The target was small ribosomal subunit protein bS18 of Chlamydia trachomatis serovar L2: MNRPVHNEHRRKRFAKKCPFVSAGWKTIDYKDVTTLKRFITERGKILPRRITGVSSRFQALLAQAVKRARHVGLLPFVGED

The starting design was an 82-residue minibinder: SPPLPLDPVTELAMAVAIIAHDYAPRLKGKSKDEFIKFLVKILKKRYGIDVSEEELREFLDEYKDDLIEYFEEAGLGKYLEQ

The predicted pose of the binder on its target:
């Protein structure tokens, strides 16, 4: 099984580079629900950049894609409170 | 869409954050030991991630500054202290 927190020297720091930039993405498709779900909780709350490493630009694109996906019924709205 | 690989540390951090938020009502009131055991179980069951309790404790200590605000929003901040 994968051991992401290996005890070698290289686990000293959280990787901070944006996964979308690293993968060469230009934008985020609101219909790509599989990708969107990786960055949201079950109730649809978007994980903060401090945790995901997502760049400022892609965080805005992610938020817009999630908003559109909710509007068309592909994702749930954020729960009240 | 093209594949979106995540490095293992980021993947663990995201999974822990999602579990904390989604399971917060069931996690409140647990001891830190019970919290750690619960995370190990759900990480394996839901995400296929195998970590020991010791490895998870070390991870949370190492990355607590990146997780603390999010955990406090869920009412779980005590689990990242000591």
């Amino acid at each position: 099984m994968n051991r992401p927190v290996h005890n070698e020297h290289r686990r000293k720091r959280f990787a901070k580079k944006c996964p979308f930039v690293s993968a060469g993405w230009k934008t985020i498709d609101y219909k790509d629900v599989t990708t969107l779900k990786r960055f949201i909780t079950e109730r649809g709350k978007i994980l903060p950049r401090r945790i995901t490493g997502v760049s400022s630009r892609f965080q805005a694109l992610l938020a817009q894609a999630v908003k559109r996906a909710r509007h068309v019924g592909l994702l749930p709205f954020v729960g009240e409170d | 869409s093209p594949p979106l690989p995540l490095d293992p540390v980021t993947e663990l951090a995201m999974a822990v954050a999602i579990i904390a938020h989604d399971y917060a009502p069931r996690l409140k009131g647990k001891s830190k030991d019970e919290f750690i055991k619960f995370l190990v179980k759900i990480l394996k069951k839901r995400y296929g991630i195998d970590v020991s309790e010791e490895e998870l404790r070390e991870f949370l200590d190492e990355y607590k500054d990146d997780l603390i605000e999010y955990f406090e929003e869920a009412g779980l901040g005590k689990y990242l202290e000591q």

At the site, the binder's N-terminal loop laid Leu4 against target Pro19, Phe20, Trp25 and Phe39. Its first and third helices covered target Leu47, Pro48, Ile51 and Thr52, a largely nonpolar patch bordered by Glu42, Lys45 and Arg50. All structures and outcomes were computed, not measured. Each mutant carried swaps in the binder and was compared with the baseline, the best design up to that point.

With Ser1→Arg/Phe59→Met/Asp66→Trp, the binder ended up with weaker predicted binding. In the third helix, Trp66 lay against target Arg50 but could not keep the aspartate's salt bridge, while Met59 lost the phenylalanine's contact with target Phe14. Either loss may have mattered, although binder Glu69 took over the pairing with Arg50.

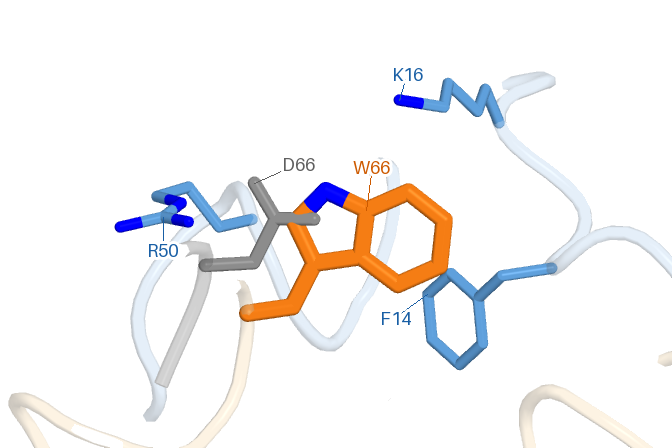
Asp66→Trp is shown with the old side chain in gray, the new in orange and target Phe14, Lys16 and Arg50 in blue. The close-ups each come from a single predicted structure, whose polar contacts are dashed; a bond that most other predictions lack is treated as absent in the text.

For the Leu6→Phe/Ala13→Leu/Asp50→Arg mutant, modelled binding improved. Phe6 added target Phe39 to the loop's contacts at that position, Leu13 in the first helix met target Arg13 instead of Phe14, and Arg50, in a binder loop, had no lasting partner. Greater nonpolar burial may have helped, but no swap was isolated. All three were carried forward.

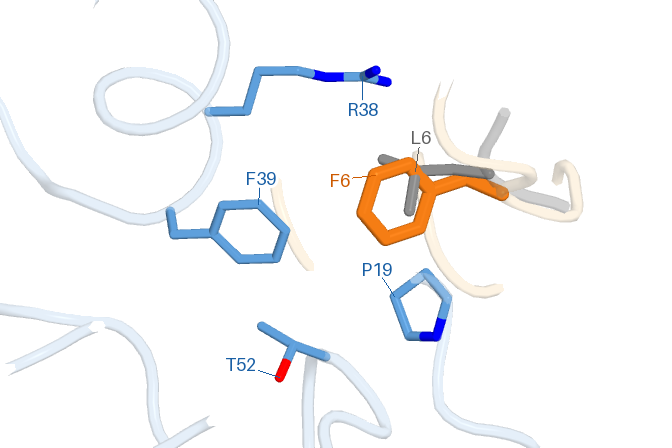
Leu6→Phe is shown beside target Pro19, Arg38 and Phe39.

The computed affinity of Leu4→Ile/Glu62→Asp was lower than the baseline's. Ile4 kept the leucine's hydrophobic partners, but the shorter Asp62 lost target Arg10 and Arg11, and the binder shifted. Altered branching in the loop or reduced reach from the third helix could have been responsible.

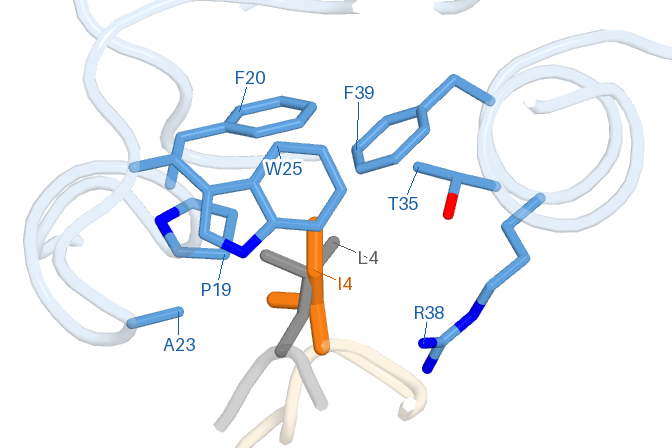
Leu4→Ile is shown among target Pro19, Phe20, Trp25 and Phe39.

As for Pro2→Tyr/Leu4→Tyr/Val9→Lys, the binder was predicted to bind far worse. Tyr4 left the hydrophobic cluster for target Thr35 and Arg38, position 2 lost its backbone hydrogen bond to target Trp25, and the binder moved. The cluster may not have accommodated a large, polar-tipped ring, and Lys9 also brought positive charge near target Arg13.

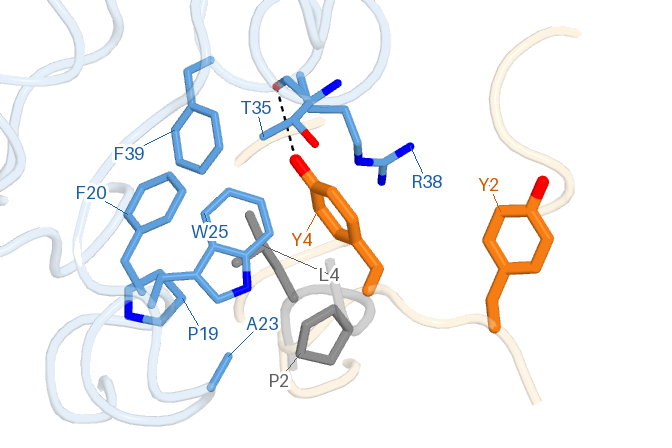
Leu4→Tyr and Pro2→Tyr are shown with target Trp25, Thr35 and Arg38.

For Thr10→Gln/Phe59→Tyr/Tyr70→Asp, predicted binding persisted essentially unchanged. Asp70 gave up the ring's packing on target Leu47 and Ile51 but formed a salt bridge with Lys45, while Gln10 and Tyr59 hydrogen-bonded to the target backbone. Polar gains perhaps offset the lost packing. As with every tie, the baseline was retained.

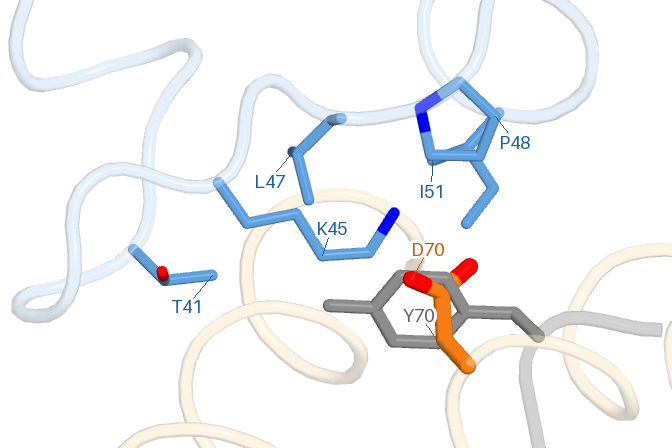
Tyr70→Asp is shown with target Lys45, Leu47, Pro48 and Ile51.

Compared with the baseline, Leu13→Lys/Arg50→Asn had lower modelled affinity. Binder position 50 had no stable contact before or after. Leu13 had rested on target Arg13, whereas Lys13 only grazed target Arg50 and Ile51 in a shifted complex, suggesting that a positive side chain replaced that packing poorly in this background.

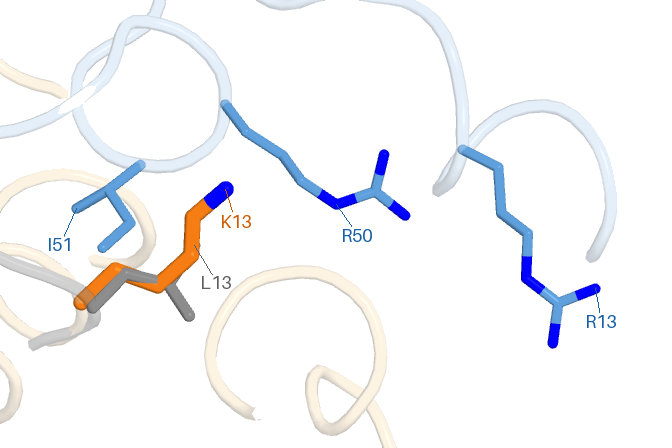
Leu13→Lys is shown near target Arg13, Arg50 and Ile51.

With Phe6→Leu/Asp22→Lys, the binder ended up binding worse in the model. Leu6 lost target Phe39, and the binder settled differently. Lys22 turned a like-charge encounter with target Glu42 into a salt bridge but forfeited the hydrogen bond to that residue's backbone, which may have been worth more than matching the charges.

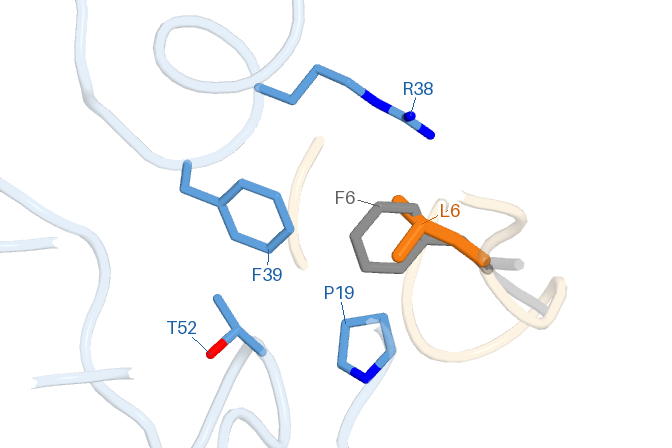
Phe6→Leu is shown beside target Pro19, Arg38 and Phe39.

For Pro2→Trp/Ile18→Leu/Phe59→Thr, computed binding deteriorated. Leu18 retained target Thr41 and Leu47, and Thr59 gained a hydrogen bond to target Arg10, but the binder's first two residues both let go of target Trp25. A loosened N-terminal loop was one plausible cause.

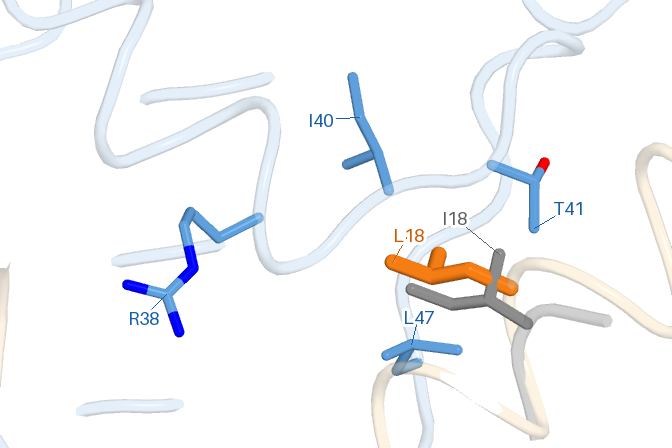
Ile18→Leu is shown with target Thr41 and Leu47.

The expected affinity of Val9→Asn/Thr10→Gln/Leu13→Gln fell below the baseline's. All three first-helix positions lost target Arg13. Gln10 hydrogen-bonded to the backbone of target Lys17 and Thr52, and Gln13 to target Lys16, but such bonds compete with water and apparently did not repay the nonpolar contacts removed.

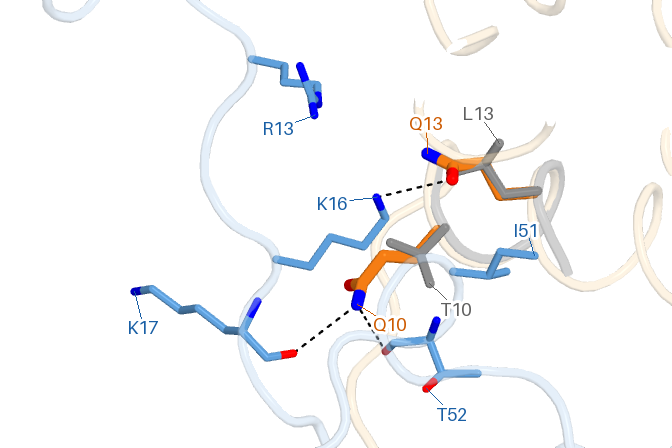
Thr10→Gln and Leu13→Gln are shown with target Arg13, Lys16, Lys17 and Thr52.

As for Ile18→Val/Tyr63→Asn/Asp65→Glu, the binder was predicted to bind about as well as before. Val18 still reached target Thr41 and Leu47, and Asn63 bonded to the target backbone at Arg13 instead of Arg11. Position 65 held target Arg50 through its own backbone, which probably made its side chain less important.

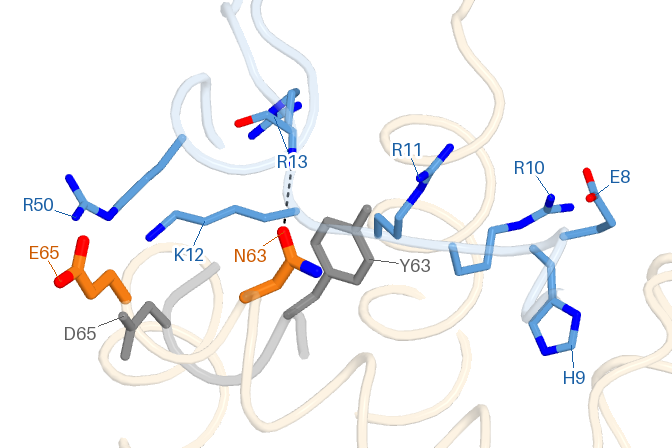
Tyr63→Asn and Asp65→Glu are shown with target Arg11, Arg13 and Arg50.

For Pro5→Ser/Pro8→Ala, modelled binding held roughly steady. Ser5 shed most of the proline's contact with target Pro19, Ser22 and Ala23, and Ala8 only brushed target Val5. Either these prolines contributed little, or gains such as a salt bridge from binder Asp7 to target Lys16 compensated.

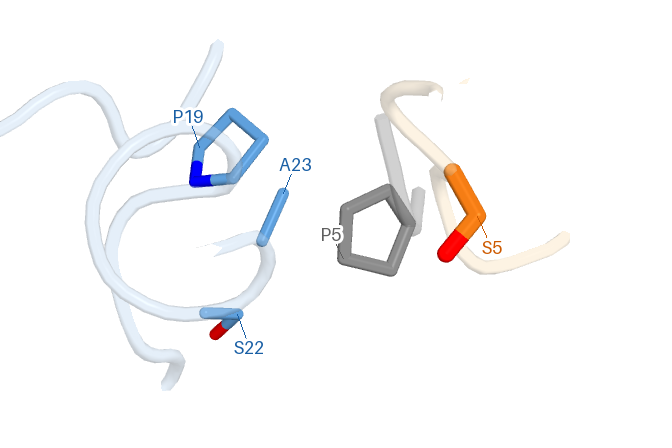
Pro5→Ser is shown beside target Pro19, Ser22 and Ala23.

Relative to the baseline, Phe6→Leu/Tyr47→Phe/Leu67→Phe had higher predicted affinity. Leu6 again lost target Phe39, while binder Leu4 regained a backbone hydrogen bond to target Arg38. Phe67 lay on target Ile51 as the leucine had, and Phe47 in the second helix remained outside the interface. The new phenylalanines may have improved packing at the site or within the binder, but the contacts did not settle this. The mutant became the baseline.

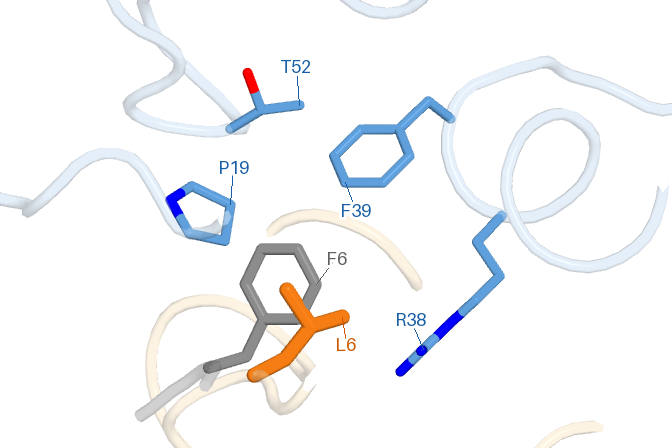
Phe6→Leu is shown with target Pro19, Arg38, Phe39 and Thr52.

With Arg50→Asp/Glu58→Leu, the binder ended up with much the same computed binding. Neither position engaged the target consistently before or after, which probably explained why even a charge reversal was tolerated.

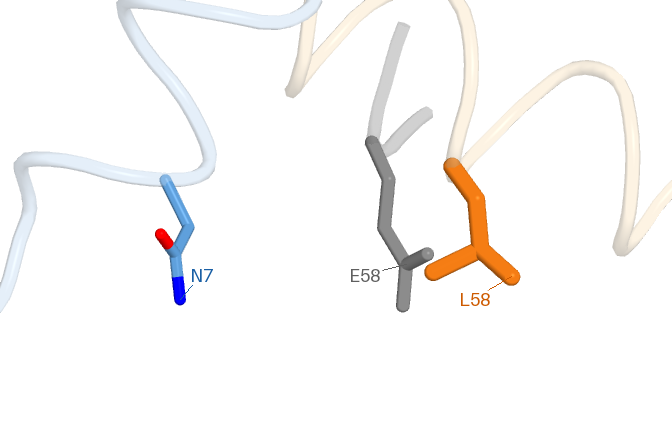
Glu58→Leu is shown with target Asn7.

For Pro3→Gly/Leu13→Lys/Met14→Ile, binding was expected to remain about the same. Ile14 preserved the methionine's contacts with target Phe39, Leu47 and Thr52. Lys13 touched target Ile51 but approached the like-charged Lys16. New interactions, including a backbone hydrogen bond from Gly3 to target Trp25, may have masked a cost of the lysine.

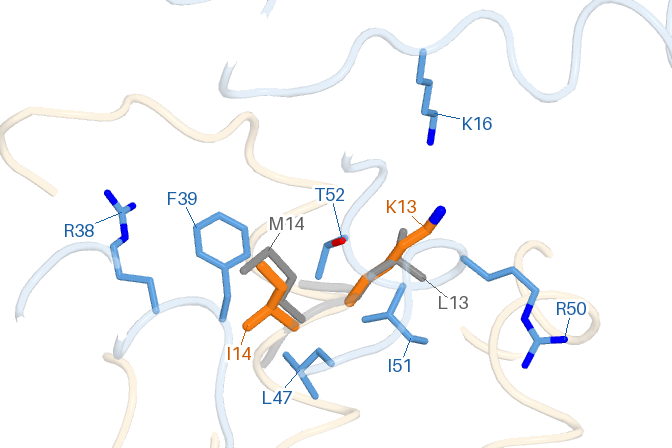
Met14→Ile and Leu13→Lys are shown with target Lys16, Phe39, Leu47, Ile51 and Thr52.

The modelled affinity of Lys45→Glu/Arg50→Asn/Tyr70→Phe roughly matched the baseline's. The first two swaps lay outside the interface. Phe70 reached target Lys45, Leu47 and Pro48, where the baseline's tyrosine met only Pro48, but binder Leu13 and Asp66 lost target Lys16, possibly cancelling any benefit.

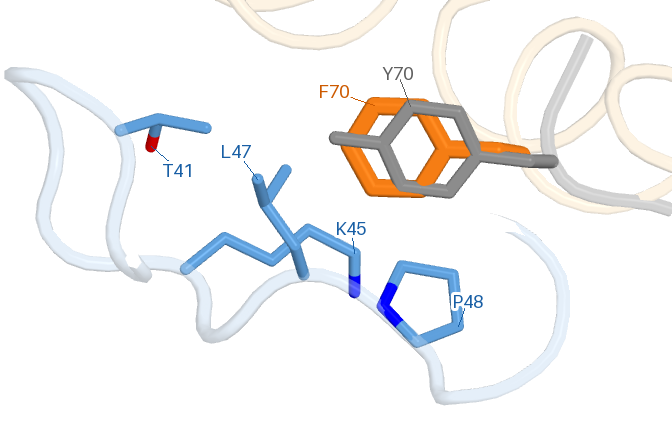
Tyr70→Phe is shown beside target Lys45, Leu47 and Pro48.

As for Pro5→Phe/Ile49→Thr/Tyr70→Leu, predicted binding ended up about where it had been. Phe5 only skimmed target Pro19, position 49 remained without a partner, and Leu70 kept the contact with target Pro48. An aromatic ring thus seemed dispensable at binder position 70.

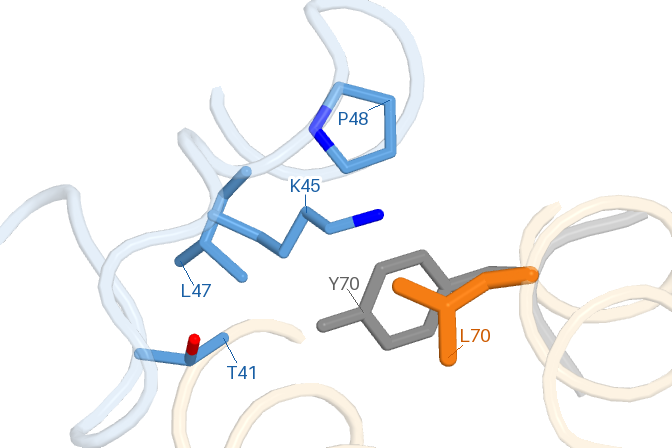
Tyr70→Leu is shown with target Lys45, Leu47 and Pro48.

For Met14→Ile/Tyr70→Phe, computed binding improved slightly. Ile14 held target Phe39, Leu47 and Thr52 with a less flexible side chain, and Phe70, lacking the hydroxyl, added target Lys45 and Leu47 to Pro48. Both plausibly suited this nonpolar patch, but each had earlier appeared in a tied mutant, and neither could be credited alone. The pair was carried forward.

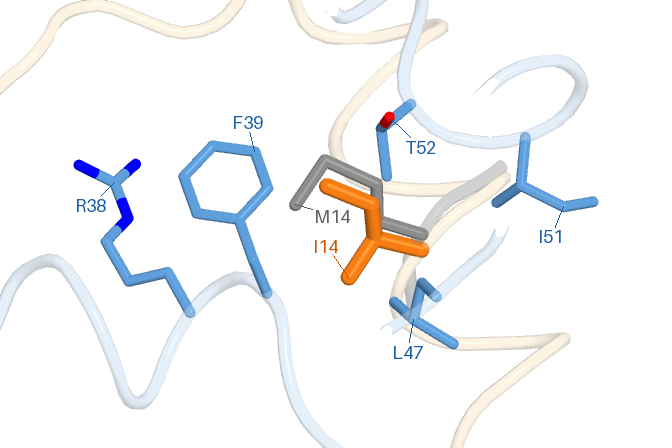
Met14→Ile is shown among target Phe39, Leu47 and Thr52.

Against that baseline, Leu4→Glu/Ile14→Met/Asp22→Asn had lower predicted affinity. Met14 kept the isoleucine's partners, and Asn22 preserved the bond to the backbone of target Glu42. Glu4, however, all but abandoned the hydrophobic cluster, and the binder shifted. The cost of burying a carboxylate among aromatic rings was the likeliest explanation.

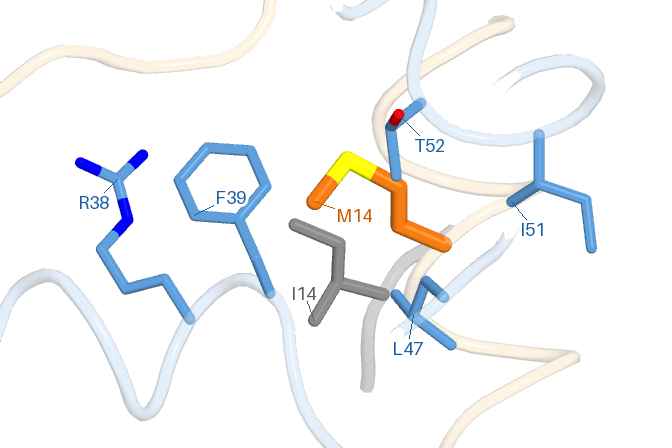
Ile14→Met is shown with target Phe39, Leu47, Ile51 and Thr52.

The best design overall carried Ala13→Leu/Met14→Ile/Tyr47→Phe/Asp50→Arg/Leu67→Phe/Tyr70→Phe. Its interface was modelled with confidence, and it was predicted to bind far better than the starting design.

Its sequence was: SPPLPLDPVTELLIAVAIIAHDYAPRLKGKSKDEFIKFLVKILKKRFGIRVSEEELREFLDEYKDDFIEFFEEAGLGKYLEQ

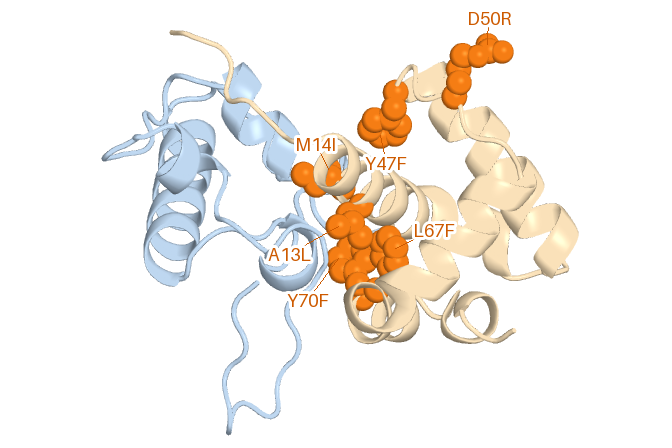
The final complex is shown with the target in pale blue, the binder in pale orange and the side chains that differ from the start as orange spheres.

Taken together, the predictions favored two hydrophobic anchors, although the swaps always came in groups and individual roles remained inferences. One was binder Leu4 against target Pro19, Phe20, Trp25 and Phe39, supported by leucine or phenylalanine at position 6. The other was a helical face on which aliphatic Ile14, Ala17 and Ile18 and aromatic Phe67 and Phe70 covered the target patch around Leu47, Pro48 and Ile51. Around these anchors, the favored design paired acidic Glu11, Asp66 and Glu73 with target Arg38, Lys16 and Lys45, respectively, and hydrogen-bonded His21 to target Thr41 and Asp22 to the backbone of target Glu42.

The predictions disfavored mutants with isoleucine, tyrosine or glutamate at binder position 4, a bulky aromatic at position 2 or 66, lysine at 22, or amides across 9, 10 and 13. Binder positions 5, 8, 50 and 58 appeared permissive, and position 70 tolerated several chemistries. Extra salt bridges and hydrogen bonds did not rescue predicted binding in mutants whose N-terminal loop had been disturbed and whose position on the target had shifted.